Q: The target is an anti-sigma factor antagonist from Desulfovibrionaceae: MENLTIKRLGGALLLKYAGEITLEMTADLKRRLEAELGEGEGQVRAVVIDLSAVPFMDSSGIGFLVSCNTRMKSSGKAFYLYQLSPAVEKTLGLVQLLGFFSVLPDETALTGVCE

The starting design is a 65-residue minibinder: SEMIRILRAIAAHLRAEGEGFREFILQLAERFGFDEDEVEERLDEAGEEDFSVALDLFKKIDEQQ

Folding the sequences together gives this model.
């Protein structure tokens, strides 16, 4: 998946995907994330998803984010979103899910969770 | 409404994955100020009708505006 980067930054995995997140993409994203979490077992305490290059997300994409959030919390780990596009922010707002996620407001916050 | 349509699709996605549906519904109840214990009891009672509890919750959320 050429549009996806996953980096280990301290205790966090930073995932950045460029493009629309739809049903077919969520299966691949989930598979890649699970592989990275398995490799970093015990040392990864948070996942951060950078959404700055995601111009559109359907309900399956939102479901992926919800699933990630739930799975991380069930494992005693944190889950964050970072840099929502205006369209994604509007969509999450329409379904009242902006407050459901922990959204990092700036690079200082991002650096703080990577420690 | 569009909110309800999207929330239903999210819930269906989580159900197809086999994980996270119950936690999502309870977290929504908490966020929107509903009685989590009551919602949990309804989810436990529903069995294969877990989706009906979710749909009722979504409707109540929509009515809150």
């Amino acid at each position: 998946m050429e549009n996806l980067t996953i980096k280990r930054l301290g205790g966090a995995l930073l995932l950045k995907y460029a493009g629309e997140i739809t049903l077919e993409m969520t299966a691949d994203l989930k598979r890649r994330l699970e592989a990275e979490l398995g490799e970093g077992e015990g040392q990864v305490r948070a996942v951060v998803i950078d959404l700055s290059a995601v111009p559109f997300m359907d309900s399956s994409g939102i479901g992926f984010l919800v699933s990630c959030n739930t799975r991380m919390k069930s494992s005693g780990k944190a889950f964050y979103l970072y840099q929502l596009s205006p369209a994604v922010e509007k969509t999450l707002g329409l379904v009242q899910l902006l407050g459901f996620f922990s959204v990092l407001p700036d690079e200082t916050a991002l650096t703080g969770v990577c420690e | 409404s569009e909110m309800i349509r999207i929330l239903r699709a999210i819930a269906a996605h989580l159900r197809a994955e086999g994980e996270g549906f119950r936690e999502f519904i309870l977290q929504l109840a908490e966020r929107f100020g509903f009685d989590e214990d009551e919602v949990e009891e309804r989810l436990d009672e529903a069995g294969e009708e877990d989706f009906s509890v979710a749909l009722d919750l979504f409707k109540k959320i929509d009515e809150q505006q």

Where do they meet?

A: The binder's first two helices cover a largely helical patch, including the target's hydrophobic Ile62, Val66, Val95, Leu97 and Phe100 and its polar Lys30, Ser67 and Thr70. All structures and binding outcomes here are computed, not measured. Each variant carries replacements in the parent, the best binder so far, and only an improvement is carried forward.

Q: What does I6L/H13Y do to target engagement?

A: It probably strengthens it, and this variant becomes the parent. The binder's His13 rests on target Gly63, whereas the larger Tyr13 also reaches Leu23, Ser60 and Phe64 and hydrogen-bonds to Thr26. Binder Leu6 keeps target Val95 and adds Leu94. Tyrosine's ring and hydroxyl seem suited to this mixed surface, though either replacement could contribute.

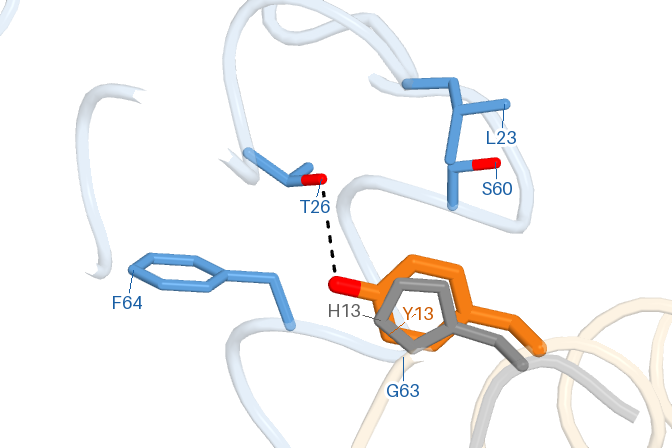
H13Y is shown with the old side chain gray, the new one orange, and target Leu23, Thr26, Ser60, Gly63 and Phe64 blue. In every panel, a dashed line is a polar contact in that particular model; the text counts only contacts that most of the models share.

Q: True or false: E17Q/E23P weakens binding.

A: False, predicted binding strengthens, and both replacements are kept. Binder Gln17 hydrogen-bonds to target Lys30, which the parent's Glu17 only grazes, and binder Glu19 gains a hydrogen bond to target Ser67. Binder Pro23 touches target Thr70 less than glutamate does, so any benefit may come from proline steadying the start of helix 2.

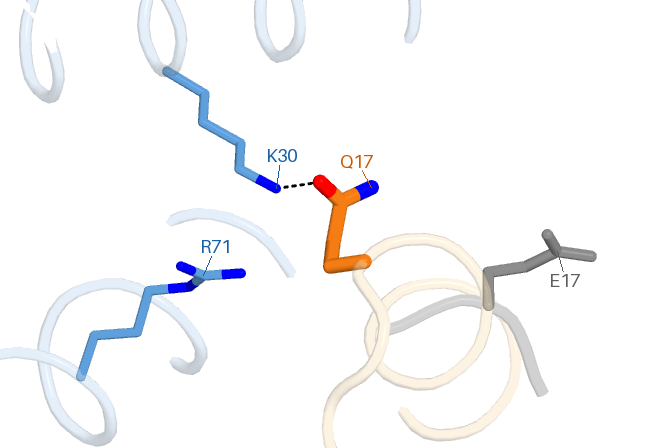
E17Q is shown near target Lys30 and Arg71, with the old binder overlaid on the new pose.

Q: Is G20D/Q27H a downgrade from the parent?

A: No, a predicted upgrade, making it the new parent. The binder's loop residue Asp20 meets target Thr70, where glycine has no lasting contact. Binder His27 trades glutamine's hydrogen bonds to target Asn69 and Thr70 for one to the Gln96 backbone, and lies against Gly99 and Phe100. The binder also shifts and its Gln17 loses the bond to target Lys30, so the gain is hard to assign.

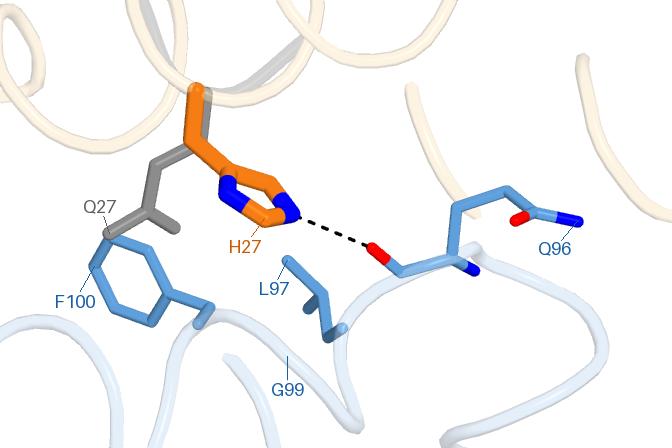
Q27H is shown near target Gln96, Gly99 and Phe100, with the old binder overlaid on the new pose.

Q: Does E19L/L28V bind more tightly or more loosely than the parent?

A: More loosely, by prediction. The binder's Glu19 forms salt bridges with target Lys30 and Arg71, which uncharged leucine cannot replace. Binder Leu28 only brushes target Val95 and Gln96, and valine loses even that. The missing charge is the likelier cause.

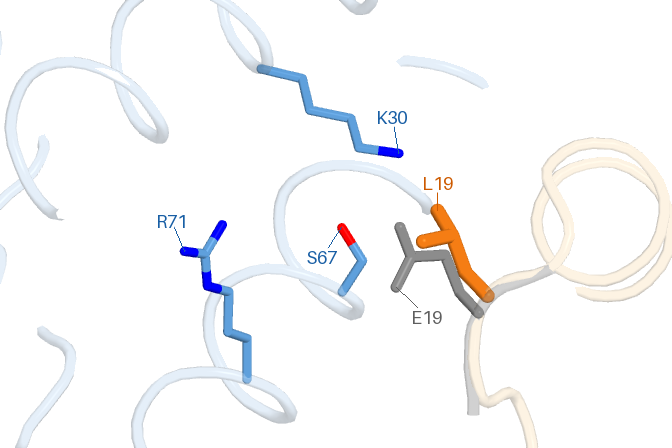
E19L is shown with target Lys30, Ser67 and Arg71.

Q: How does I10V/L43I affect engagement?

A: Probably very little. The shorter binder Val10 keeps target Ser59 and Ile62 but loses Val95, apparently at little cost. Binder position 43, in helix 3, stays off the interface.

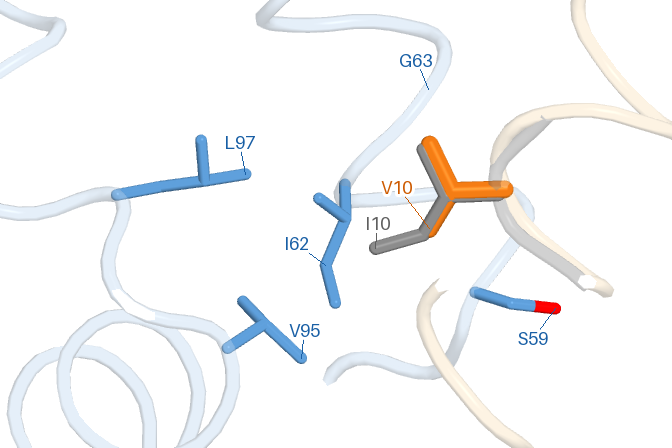
I10V is shown with target Ser59, Ile62 and Val95.

Q: True or false: P23S/L28Q makes a weaker binder.

A: True, it is predicted to be far weaker. The parent's Pro23 sits against target Thr70 and Phe100, and its Leu28 skims Val95 and Gln96. The variant cannot be placed reliably, so its contacts are unknown. Exchanging a rigid residue and a hydrophobic one for polar ones may unsettle helix 2.

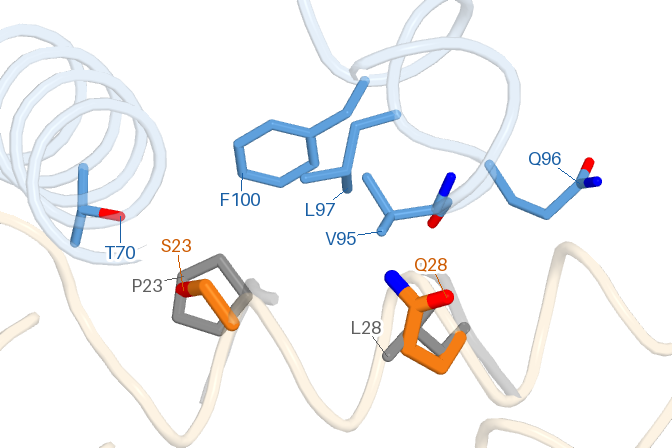
P23S/L28Q is overlaid on the parent's pose near target Thr70, Val95, Gln96 and Phe100.

Q: Should M3Q/E19I count as a downgrade?

A: Yes, a predicted downgrade. Binder Ile19 touches target Ser67, Thr70 and Arg71 but forfeits both salt bridges, while binder Asp20 and Pro23 lose their packing. A new hydrogen bond from binder Gln3 to the target's Leu94 backbone apparently cannot compensate.

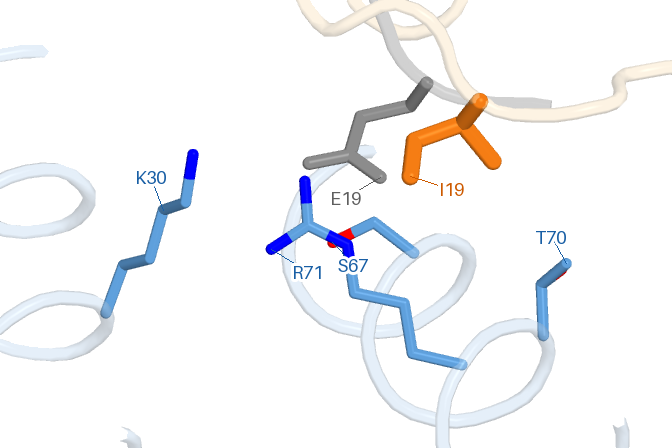
E19I is shown with target Lys30, Ser67, Thr70 and Arg71.

Q: Is I10V/E41R tighter or looser than the parent?

A: Neither; it is expected to bind about as well. Binder Val10 again gives up target Val95, and the charge reversal at binder position 41 makes no lasting target contact.

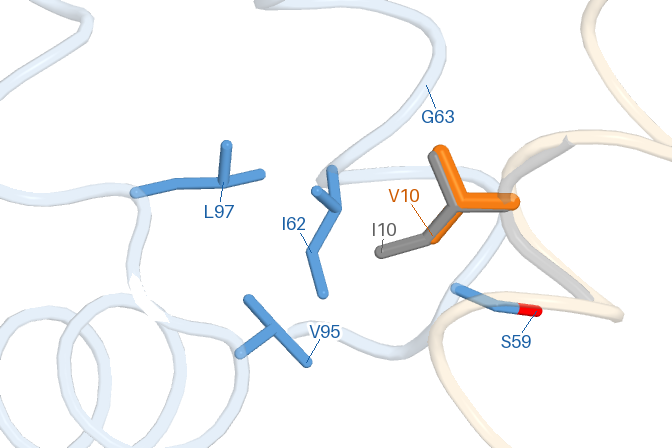
I10V is shown beside target Ser59, Ile62 and Val95.

Q: What follows from A9G/E48D?

A: Probably no change in engagement. Alanine and glycine at binder position 9 both just graze target Ser59, and the binder's loop position 48 stays clear of the target.

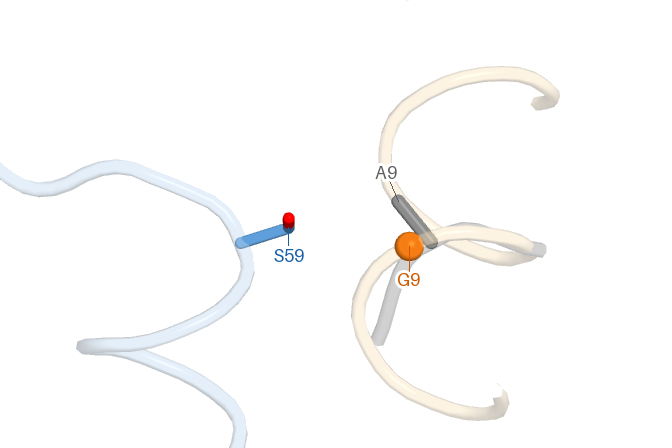
A9G is shown beside target Ser59.

Q: True or false: I10V/E45A weakens binding.

A: False; predicted binding barely shifts. Binder position 45 is outside the interface, and Val10 still holds target Ser59 and Ile62. Isoleucine's extra reach to target Val95 looks dispensable.

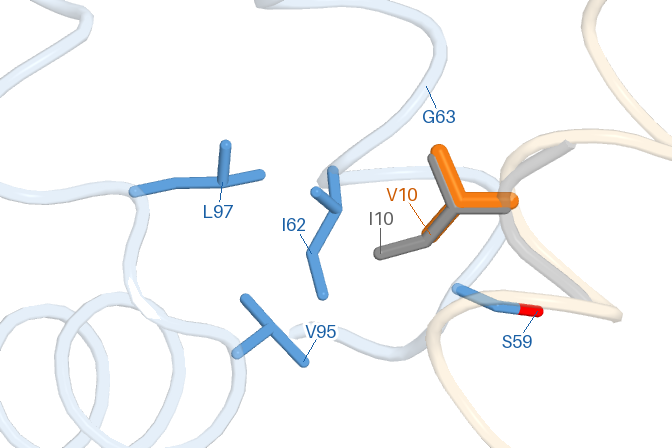
I10V is shown among target Ser59, Ile62 and Val95.

Q: Is L14A/E19Q a step down?

A: Yes, a large one in the predictions. Binder Leu14 covers target Gly63, Val66 and Ser67, while alanine scarcely reaches Ser67. Binder Gln19 retains glutamate's approximate shape but neither salt bridge. Lost packing and lost charge may both matter.

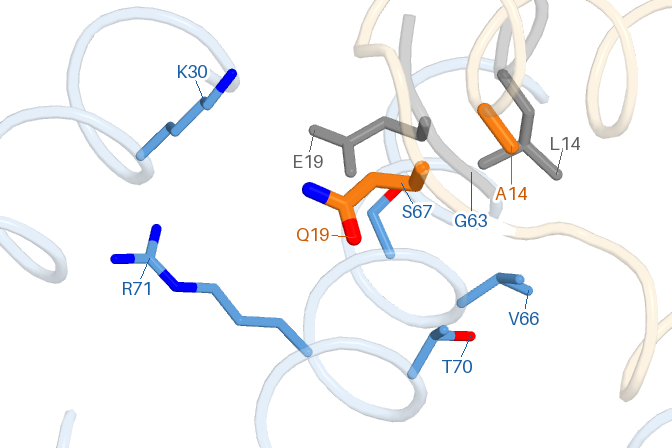
L14A/E19Q is shown with target Lys30, Gly63, Val66, Ser67 and Arg71.

Q: Does Y13I/H27A hold the target more tightly or more loosely?

A: More loosely, as modelled. Binder Ile13 reaches only target Ser59 and Ser60, without tyrosine's broad coverage or bond to Thr26. Binder Ala27 keeps target Phe100 but loses Gly99 and the Gln96 backbone bond. Both side chains seem too small for their sites.

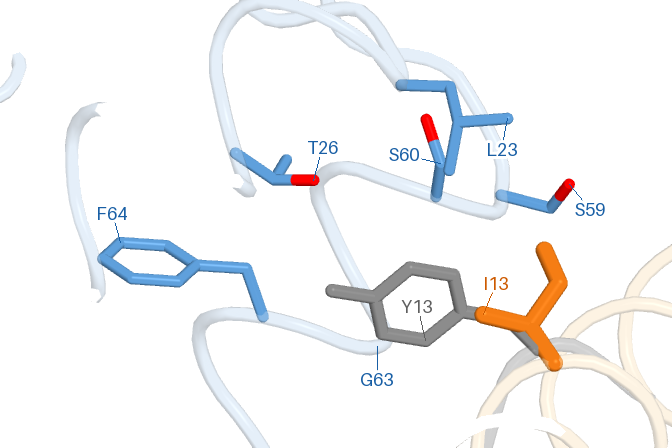
Y13I is shown with target Leu23, Thr26, Ser59, Ser60 and Phe64.

Q: What does Y13E/E19G mean for engagement?

A: Probably much weaker engagement. Of tyrosine's partners, binder Glu13 keeps only target Ser60, and a carboxylate is presumably a poor match for Leu23 and Phe64. Binder Gly19 has no side chain to form the salt bridges.

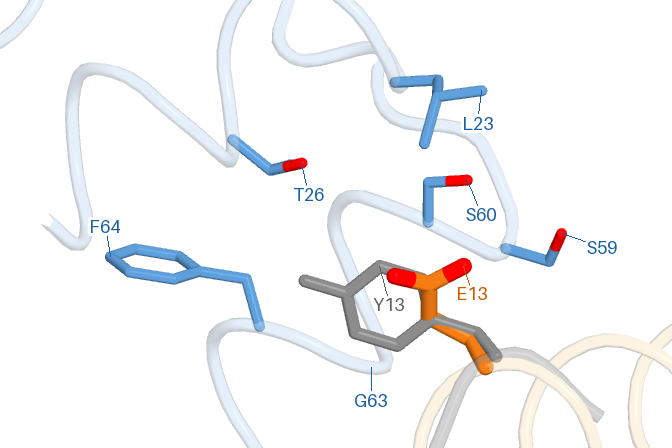
Y13E is shown with target Leu23, Thr26, Ser60 and Phe64.

Q: True or false: Y13L/P23I gives a weaker binder.

A: True, computed binding is far weaker. Binder Leu13 retains only target Ser60, suggesting that hydrophobicity alone cannot stand in for tyrosine. Binder Ile23 keeps target Thr70 but loses Phe100, and binder Phe24 comes off target Val66.

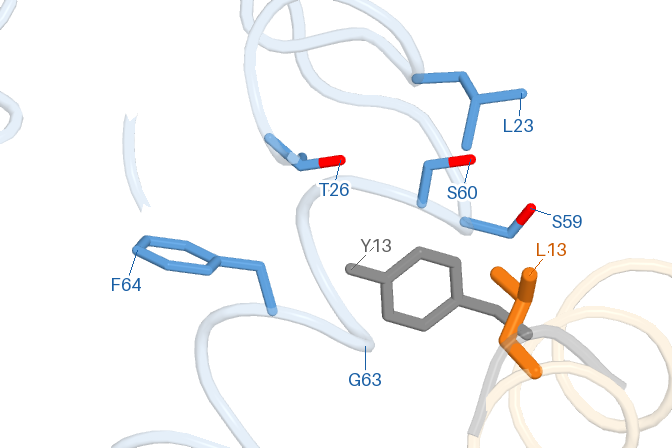
Y13L is shown with target Leu23, Thr26, Ser60 and Phe64.

Q: Would L7P/L14A be a downgrade?

A: Yes, a severe one by prediction. The parent's Leu7 rests on target Val95, and its Leu14 on Gly63, Val66 and Ser67. No dependable arrangement emerges for the variant. Proline may disrupt helix 1 while alanine removes hydrophobic bulk.

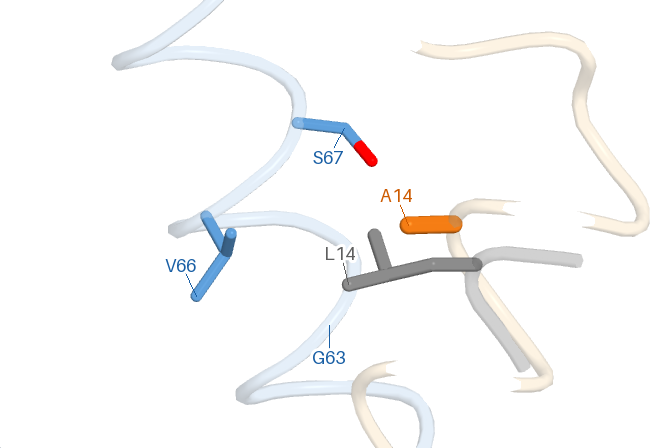
L14A is shown with target Gly63, Val66 and Ser67.

Q: Does L7R/E19D tighten or loosen binding?

A: It is expected to loosen it. Binder Arg7 only skims target Leu94, Val95 and Gln96, where leucine sits against Val95. The shorter binder Asp19 keeps the salt bridge to target Arg71 and hydrogen-bonds to Ser67, but loses Lys30. Reach may matter alongside charge, although L7R could explain the decline too.

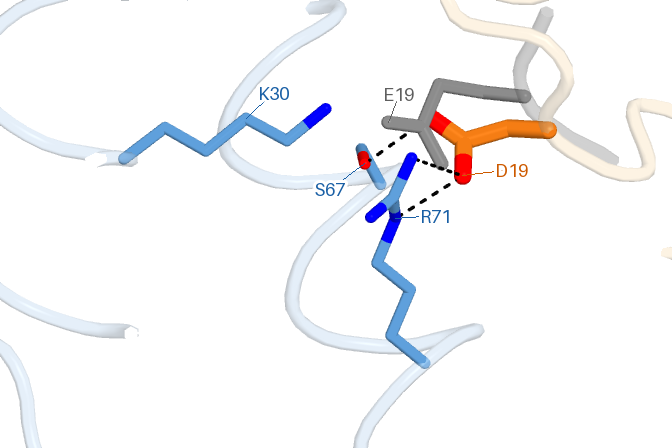
E19D is shown with target Lys30, Ser67 and Arg71.

Q: How does engagement respond to A9L/F24H?

A: It probably becomes much weaker. The parent's Phe24 lies against target Val66 and Leu97, a nonpolar surface likely to suit histidine less. Binder Leu9 adds bulk where alanine grazes target Ser59. The variant's placement is too uncertain for contacts to settle the cause.

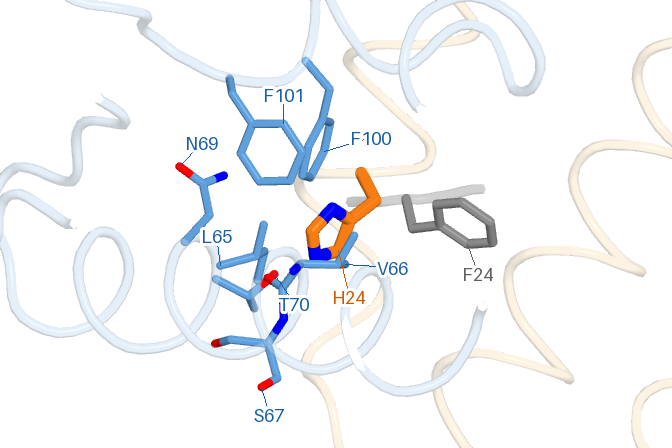
F24H is overlaid on the parent's pose near target Val66, Thr70 and Phe100.

Q: True or false: P23A/R31H weakens binding.

A: True, and the predicted loss is large. Binder Ala23 loses target Thr70 and Phe100. Binder His31 exchanges arginine's hydrogen bond to target Gln96 for one to the Gly99 backbone. The binder shifts, and its Met3, Leu7 and Ile10 lose contacts, which may outweigh the new bonds.

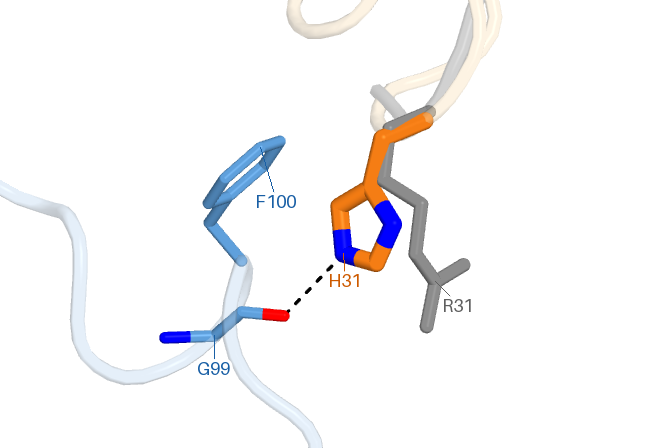
R31H is shown near target Gly99 and Phe100, with the old binder overlaid on the new pose.

Q: Which design is best overall?

A: The one carrying I6L/H13Y/E17Q/G20D/E23P/Q27H, predicted to bind far better than the start, with a confidently modelled interface: SEMIRLLRAIAAYLRAQGEDFRPFILHLAERFGFDEDEVEERLDEAGEEDFSVALDLFKKIDEQQ

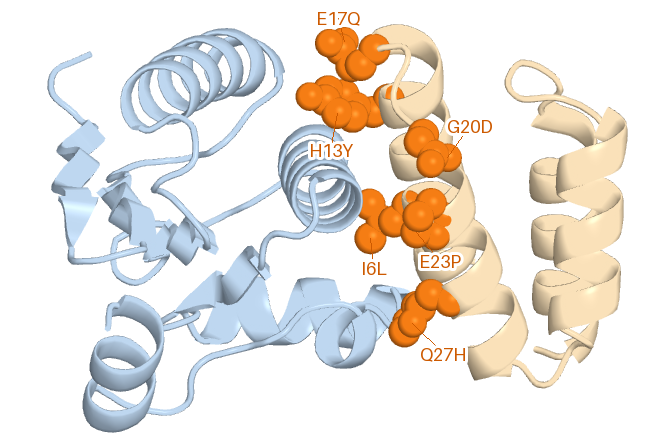
The final complex is shown with the target pale blue, the binder pale orange, and side chains that differ from the start as orange spheres.

Q: What does this target want from a binder?

A: Because replacements come in pairs, individual roles are inferred. On binder helix 1, the predictions favor hydrophobic residues at 3, 6 and 7 against target Leu94 and Val95, isoleucine or valine at 10, and leucine at 14 over target Val66. Binder position 13 does best with tyrosine, which packs broadly and bonds to target Thr26.

In the binder's loop, they favor Glu19 bridging target Lys30 and Arg71, and Asp20 beside target Thr70. On helix 2, they favor rigid Pro23, nonpolar Phe24 against target Val66 and Leu97, and hydrogen-bonding His27 and Arg31 facing target Gln96.

The tested replacements in and just after helix 3 appear neutral. The predictions argue against shrinking the binder's Tyr13 or Leu14, neutralizing Glu19, replacing Pro23, making Phe24 polar, or putting proline or charge at position 7.